Student: The target is a PepSY domain-containing protein from Sphingomonadales, with this sequence: MRLLTSLSLAAATALAVASVPASATGVITCKAGPVSGWKSQQALTDKLTKEGWTVRKARVDGGCYEVYGTTPEGDRVEAYFHPVTLEKLYVGRRGEVLFRKAGY

The starting binder is this nanobody: EVQLVESGGGLVQPGGSLTLSCAASGFTLSSYDLAWYRQAPGKKRELVAFITVDGSTNYMDSVKGRFTISRDNAKNSVYLQMNSLRAEDTAVYYCAAFAVDSNDNSWGQGTLVTVSS

Backbone model:
Amino acid sequence: MRLLTSLSLAAATALAVASVPASATGVITCKAGPVSGWKSQQALTDKLTKEGWTVRKARVDGGCYEVYGTTPEGDRVEAYFHPVTLEKLYVGRRGEVLFRKAGY
Amino acid sequence: EVQLVESGGGLVQPGGSLTLSCAASGFTLSSYDLAWYRQAPGKKRELVAFITVDGSTNYMDSVKGRFTISRDNAKNSVYLQMNSLRAEDTAVYYCAAFAVDSNDNSWGQGTLVTVSS
Repeated sequence: MRLLTSLSLAAATALAVASVPASATGVITCKAGPVSGWKSQQALTDKLTKEGWTVRKARVDGGCYEVYGTTPEGDRVEAYFHPVTLEKLYVGRRGEVLFRKAGY
Repeated sequence: EVQLVESGGGLVQPGGSLTLSCAASGFTLSSYDLAWYRQAPGKKRELVAFITVDGSTNYMDSVKGRFTISRDNAKNSVYLQMNSLRAEDTAVYYCAAFAVDSNDNSWGQGTLVTVSS
């Protein structure tokens, strides 16, 4: 006579690897939604160049496009743009704020 | 002393040409992005043309095809060839140098270009 031993169902605990959000290293953050809805960095660069900016470097920081470059007037700046709308959100240099959109 | 000095401005008739020059002293332009800006009376200063350390260029739309920026690192200079000049090109022209690895910049004192009959 063989006794039935209960099947131990080992619940596989899926370890959700909590993705730590990348820390924003810049001045502001953007709630821009999924990257699939973003305009390209090239679209931003083309718009800014047409407006008279120079763009030396662009990157994503805090969910925004961050640009290192010069304004149309020649001010050397760090500027932030919304990646969906390409709206200017922040412009600053050496700790001085030249422009900040309300709410940012 | 670190300086940028523009030259070559003057009075010219519409349709004429000028070459602006900008020479650096006290520093070497080879590691700088270079640009020409202009300011007409009562107007904000605006970018005209820029050239990167690797020679890539960009121009404001109103000067494309008429103006050419160039650099000569051996002569420590940047140039603006201006062709088919128009009255709206009348301005003080400034050269600027922007360090690629720091926030340093330098500006010239400007050279006047007047386009008038």

Tutor: Every judgment about binding here comes from a prediction, with structures and outcomes alike computed rather than measured.

Student: The first variant changes the binder's Asp33 to Glu, in CDR1. The aspartate only grazes the target's Arg56. What happens?

Tutor: The mutation is expected to reduce affinity, so the starting sequence remains the working design. The variant cannot be placed reliably on the target. Both residues are acidic, which suggests that side-chain length matters here.

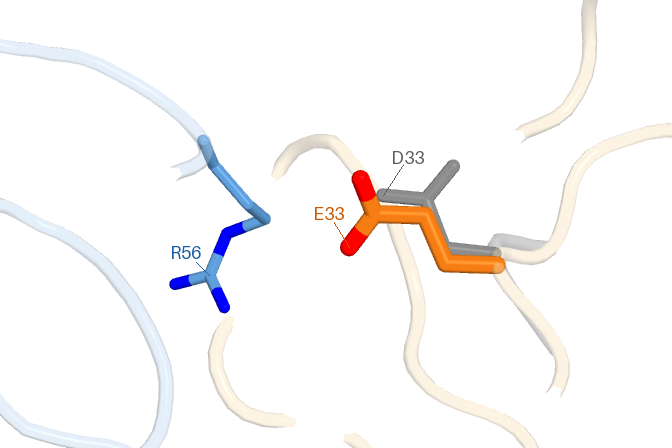
Asp33 to Glu beside the target's Arg56, with the old side chain gray, the new one orange and target residues blue. Dashes in these pictures mark polar contacts in a single prediction; the discussion ignores those that don't recur across predictions.

Student: What about Val100 to Asp, in CDR3? The valine has no consistent contact with the target.

Tutor: It scores below the working design and is set aside. No dependable pose emerges, and the old contacts don't explain the result.

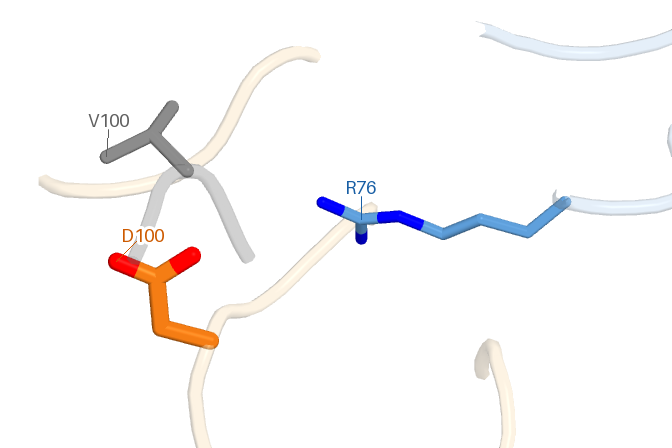
Val100 to Asp, overlaid on the earlier pose, with the target's Arg76.

Student: Also in CDR3, Ser102 hydrogen-bonds through its backbone to the target's Arg76. How does Ser102 to Gly fare?

Tutor: The calculation disfavors it, so serine stays. The binding geometry is uncertain. Glycine has the same backbone groups, but its extra flexibility may make the loop less likely to hold them in position.

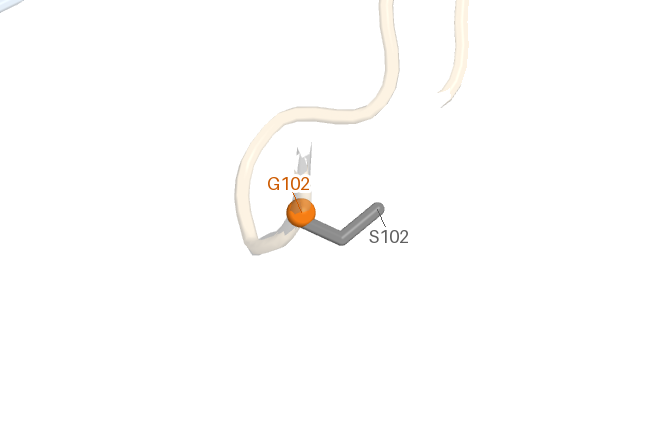
Ser102 to Gly, overlaid on the earlier pose.

Student: Its neighbor Asn103 just brushes the target's Arg76. What does Asn103 to Trp do?

Tutor: It is expected to enhance affinity greatly, and this variant becomes the working design. Trp103 lies against the target's Tyr68, Arg76 and Val77. The broad indole ring probably covers surface that a small amide cannot reach. It suits such neighbors, since it can bury nonpolar atoms and also interact favorably with arginine's flat, positively charged end.

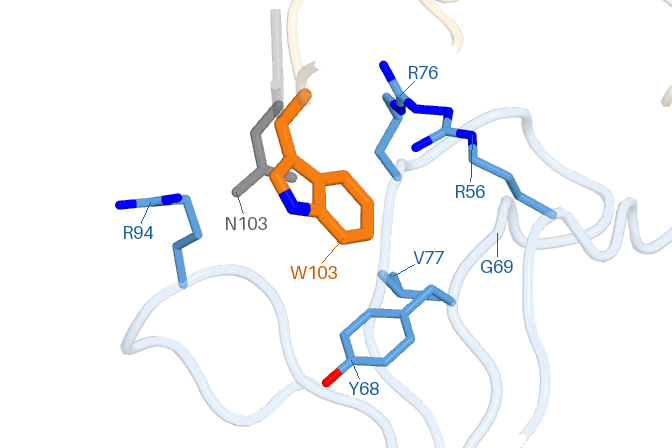
Asn103 to Trp among target residues including Tyr68, Arg76 and Val77.

Student: With Trp103 in place, what about Ala99 to Asp? This CDR3 alanine makes a backbone hydrogen bond to the target's Arg76.

Tutor: It is predicted to be harmless but no real gain, so alanine is kept. Asp99 makes the same bond, which may be why the swap matters little. An acid near an arginine does not automatically form a salt bridge.

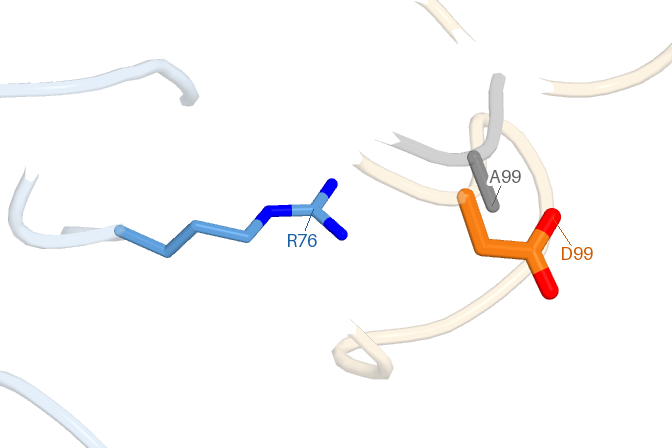
Ala99 to Asp beside the target's Arg76.

Student: And Asn105 to Asp? In the working design, this CDR3 asparagine rests against the target's Arg76.

Tutor: That is expected to hurt badly, and it is dropped. There is no trustworthy pose to explain why. The side chains are nearly the same size, so the new charge or the loss of the amide's hydrogen-bond donor is a likelier cause than bulk.

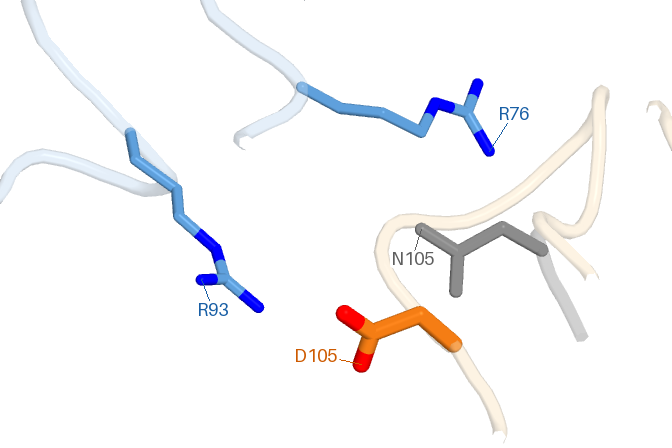
Asn105 to Asp with the target's Arg76 and Arg93.

Student: Asp104 is another CDR3 residue whose backbone bonds to the target's Arg76. What comes of Asp104 to Ile?

Tutor: The variant scores far below the working design, so aspartate stays. Its contacts cannot be assigned with confidence. A branched, hydrophobic side chain may disturb the loop's shape, and it also removes a charge that could complement this arginine-bearing surface.

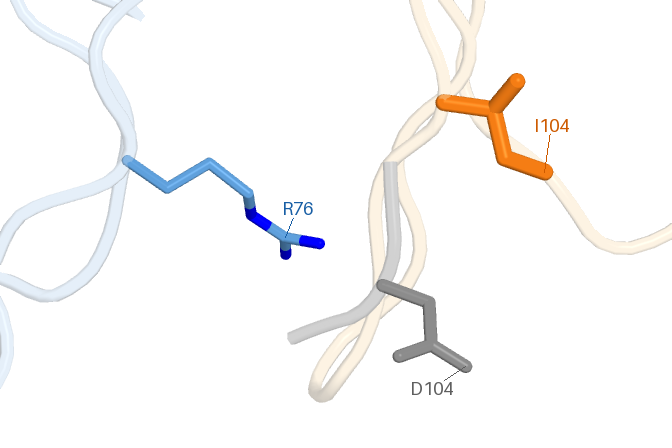
Asp104 to Ile, overlaid on the earlier pose, with the target's Arg76.

Student: In CDR2, Phe50 sits against the target's Thr54, on a strand. How about Phe50 to Tyr?

Tutor: Predicted affinity is essentially unchanged, and phenylalanine is retained. Tyr50 meets the same threonine, so the ring presumably supplies the contact while the hydroxyl adds little.

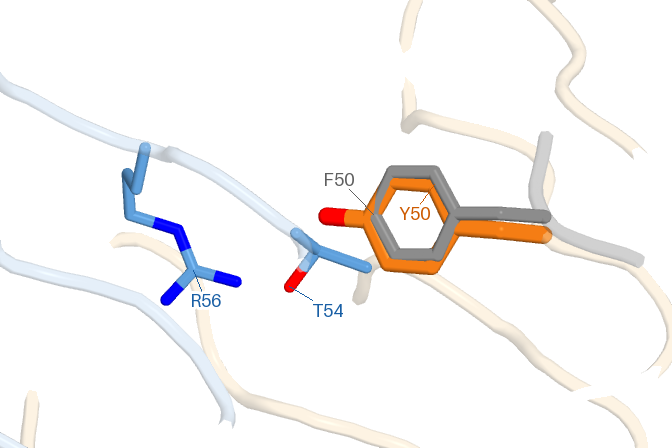
Phe50 to Tyr with the target's Thr54 and Arg56.

Student: One variant combines Phe98 to Ser, Ser102 to Glu and Asp104 to Ser, all in CDR3. Phe98 touches the target's Thr70 and Arg76, and the other two bond to that arginine through their backbones. What is the result?

Tutor: The calculation strongly disfavors the combination, and none of it is kept. It yields no convincing placement. Losing the ring and altering the loop could both contribute, but their effects cannot be separated.

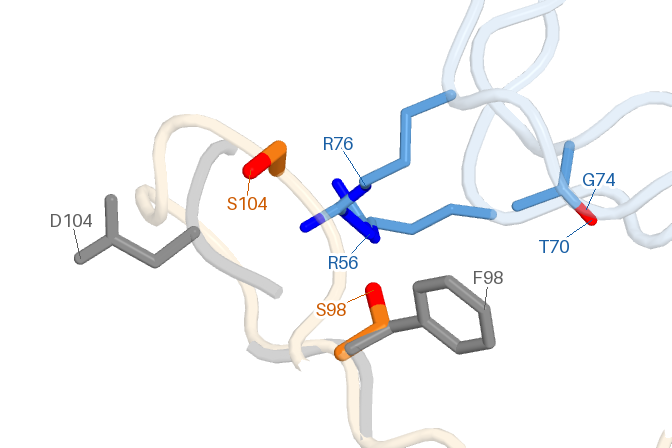
Phe98 to Ser and Asp104 to Ser, overlaid on the earlier pose, with target residues including Thr70 and Arg76.

Student: What about Trp103 to Asp, which puts an acid where the ring meets the target's Tyr68, Arg76 and Val77?

Tutor: It is predicted to be very harmful, so tryptophan stays. The new contacts are unclear. Asparagine and aspartate both fall far short of tryptophan here, which suggests that the site rewards broad packing that a small polar residue cannot provide.

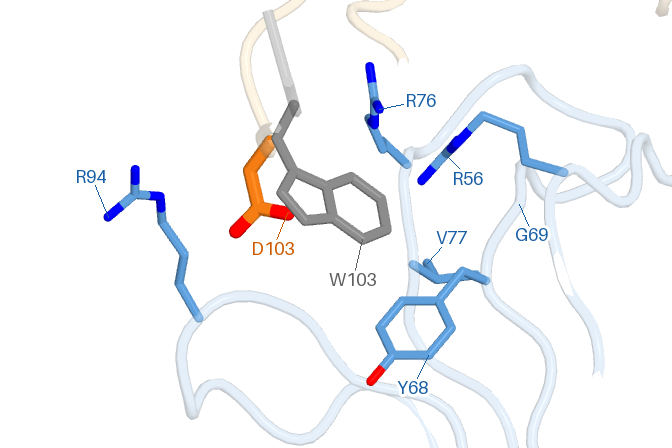
Trp103 to Asp among target residues including Tyr68, Arg76 and Val77.

Student: Next come Phe50 to Thr, Ser102 to Lys and Asn105 to Arg together. The phenylalanine contacts the target's Thr54, while the serine's backbone and the asparagine meet its Arg76. How do they do?

Tutor: Together they are expected to reduce affinity sharply, and they are discarded. No reliable arrangement is found. The added positive charges might be repelled by the target's arginine, and threonine offers less packing surface than a ring, but no single mutation can be blamed.

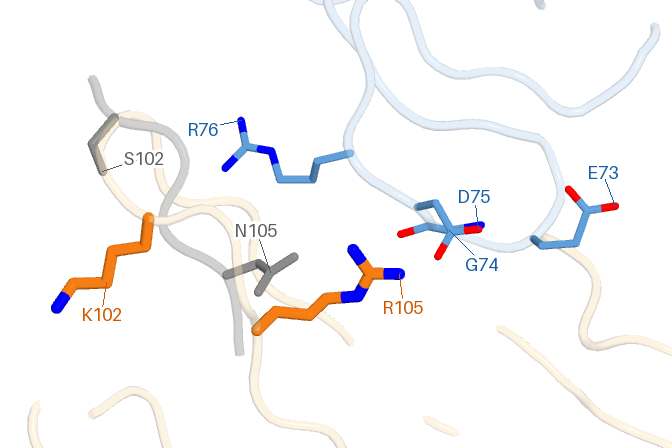
Ser102 to Lys and Asn105 to Arg, overlaid on the earlier pose, with the target's Glu73, Gly74, Asp75 and Arg76.

Student: And Ala99 to Ser, Ser102 to Met and Asp104 to Gly? Each original residue has a backbone hydrogen bond to the target's Arg76.

Tutor: This set scores far below the working design, which is left as it is. The pose is unresolved. Backbone bonds depend on loop shape, and these mutations together may distort or loosen it.

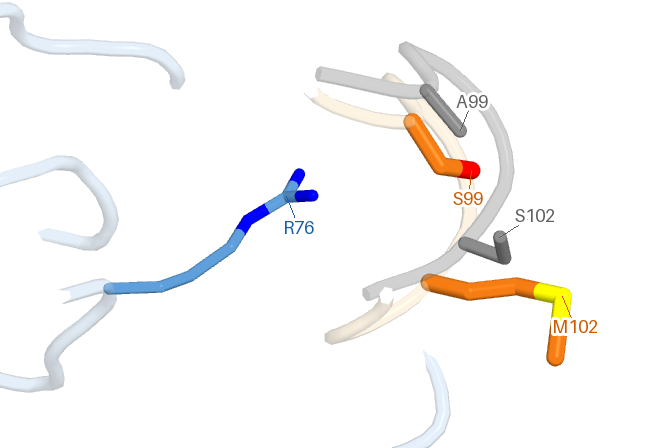
Ala99 to Ser and Ser102 to Met with the target's Arg76.

Student: What does Ser102 to Asp do alone, given the serine's backbone bond to the target's Arg76?

Tutor: It is expected to hurt, so it is not adopted. Asp102 keeps the bond, but elsewhere a salt bridge between the binder's Asp61 and the target's Lys50 disappears, perhaps through a shift in how the nanobody sits. With glycine also disfavored, serine's small, neutral side chain may support the loop in a way these contacts don't show.

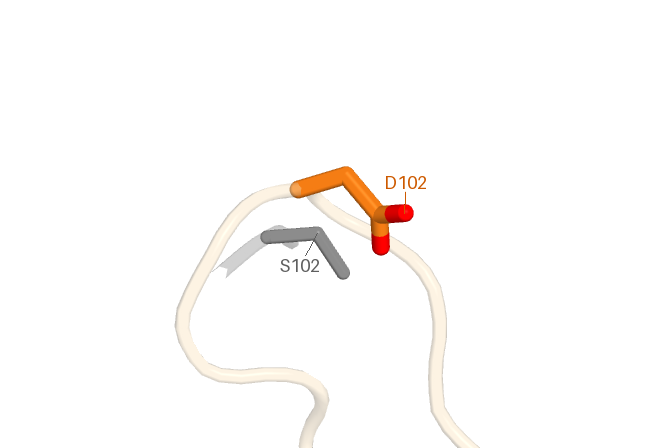
A close-up of Ser102 to Asp in the binder.

Student: How about Phe98 to Gln, where the ring lies against the target's Thr70 and Arg76?

Tutor: The calculation disfavors it heavily, and the ring stays. The variant has no well-defined position on the target. A flexible, polar glutamine probably cannot replace the flat surface that phenylalanine offers those residues.

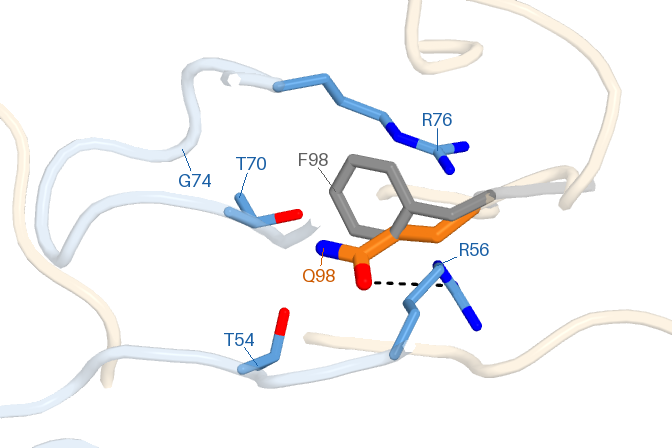
Phe98 to Gln with target residues including Thr70, Gly74 and Arg76.

Student: Another variant joins Val53 to Thr and Asn58 to Gly, in CDR2, with Trp103 to Asp. Val53 has no lasting contact, Asn58 touches the target's Thr49 on a helix, and Trp103 covers the target's Tyr68, Arg76 and Val77. What is predicted?

Tutor: A large reduction in affinity is expected, so all three are left out. There is no credible pose to inspect. Trp103 to Asp is strongly disfavored alone and could account for the result, leaving the CDR2 mutations unjudged.

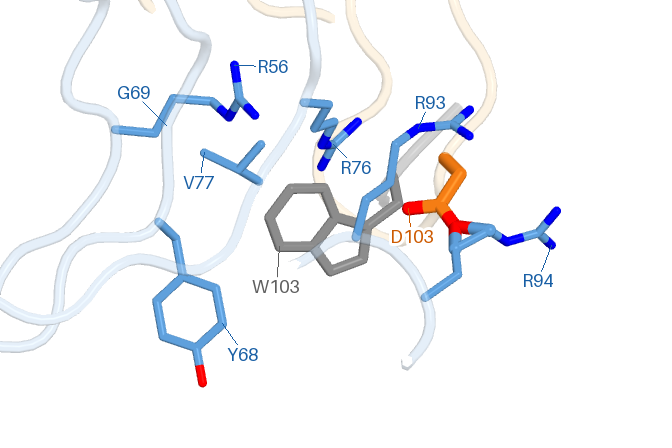
Trp103 to Asp in the combined variant, with target residues including Tyr68, Arg76 and Val77.

Student: What happens with Phe98 to Tyr, at the ring that contacts the target's Thr70 and Arg76?

Tutor: It is predicted to be helpful and joins the working design. Tyr98 preserves that packing and adds a hydrogen bond to the backbone of Gly74, in a target loop, although the binder's Asn58 loses touch with the target's Thr49. The likely advantage is a retained ring whose hydroxyl finds a partner, something the same swap at binder position 50 does not show.

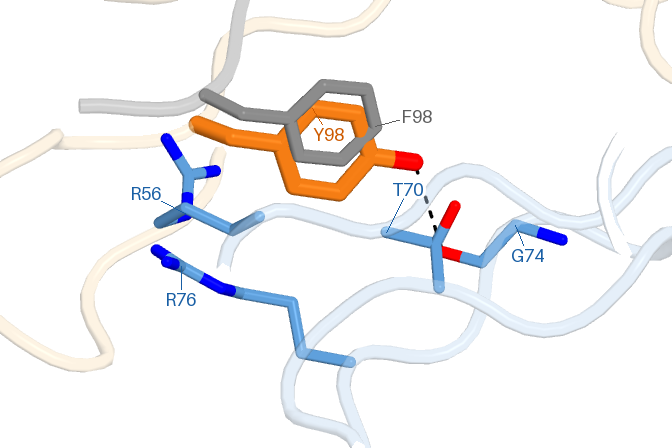
Phe98 to Tyr with the target's Arg56, Thr70, Gly74 and Arg76.

Student: Now take Tyr98 to Phe, Ser102 to Thr and Asn105 to Asp. Tyr98 has the contacts just described, Ser102's backbone bonds to the target's Arg76, and Asn105 now only skims that arginine. How does this compare?

Tutor: It scores far below the working design and is not carried forward. Its placement is doubtful. It removes the tyrosine hydroxyl and includes Asn105 to Asp, already predicted to be very harmful alone, so it says little about threonine at position 102.

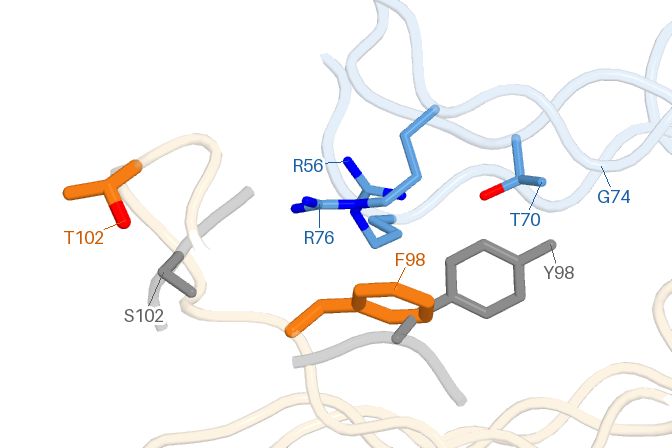
Tyr98 to Phe and Ser102 to Thr with the target's Arg56, Thr70, Gly74 and Arg76.

Student: What about Thr52 to Ser and Asp54 to Glu, in CDR2, along with Asn105 to Ser? Neither CDR2 residue touches the target consistently, and Asn105 has just that glancing contact with the target's Arg76.

Tutor: The calculation favors this variant, and it becomes the working design. Glu54 forms a salt bridge with the target's Arg56, while neither new serine holds a steady contact. The binder's Val100 also settles against that arginine, and its Trp103 gains contact with the target's Glu78. Glutamate's longer reach is a plausible explanation, but the mutations arrive together, so none can take the credit alone.

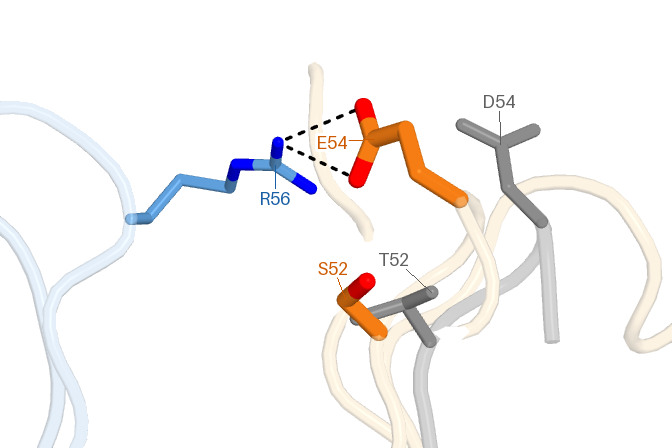
Asp54 to Glu and Thr52 to Ser with the target's Arg56.

Student: Which design ranks highest overall?

Tutor: That one, which carries Thr52 to Ser, Asp54 to Glu, Phe98 to Tyr, Asn103 to Trp and Asn105 to Ser. It scores far above the start, and its interface is predicted with moderate confidence.

Its sequence is: EVQLVESGGGLVQPGGSLTLSCAASGFTLSSYDLAWYRQAPGKKRELVAFISVEGSTNYMDSVKGRFTISRDNAKNSVYLQMNSLRAEDTAVYYCAAYAVDSWDSSWGQGTLVTVSS

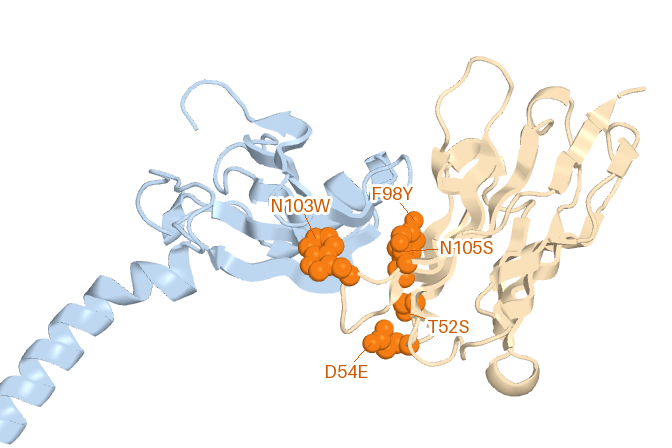
The whole final complex, with the target pale blue, the binder pale orange and side chains that differ from the start as orange spheres.

Student: So what does this target want from a binder?

Tutor: The predictions favor a CDR3 fitted around the target's Arg76, with aromatic residues at binder positions 98 and 103. In the final model, Trp103 covers the target's Arg76, Val77, Glu78 and Arg94, while Tyr98 combines ring packing with a hydrogen bond to the target's Gly74. The binder's Ala99, Ser102 and Asp104 hold the central arginine through their backbones. Even so, side chains matter: position 99 tolerates aspartate, but serine at 102 and aspartate at 104 are preferred over the replacements tried.

Around that core, the favored design pairs acids with the target's basic residues: binder Asp33 and Glu54 with target Arg56, and binder Asp61 with target Lys50. Either phenylalanine or tyrosine at binder position 50 suits the target's Thr54. The framework's Tyr37, Arg45, Leu47 and Trp107 meet the target loop spanning Thr70 to Gly74, though no variant tests them.

The predictions argue against replacing the CDR3 rings with smaller polar residues, putting glycine at 102 or isoleucine at 104, and lengthening Asp33. They also discourage adding acids merely because the target displays arginines, since aspartate is disfavored at binder positions 100, 102, 103 and 105.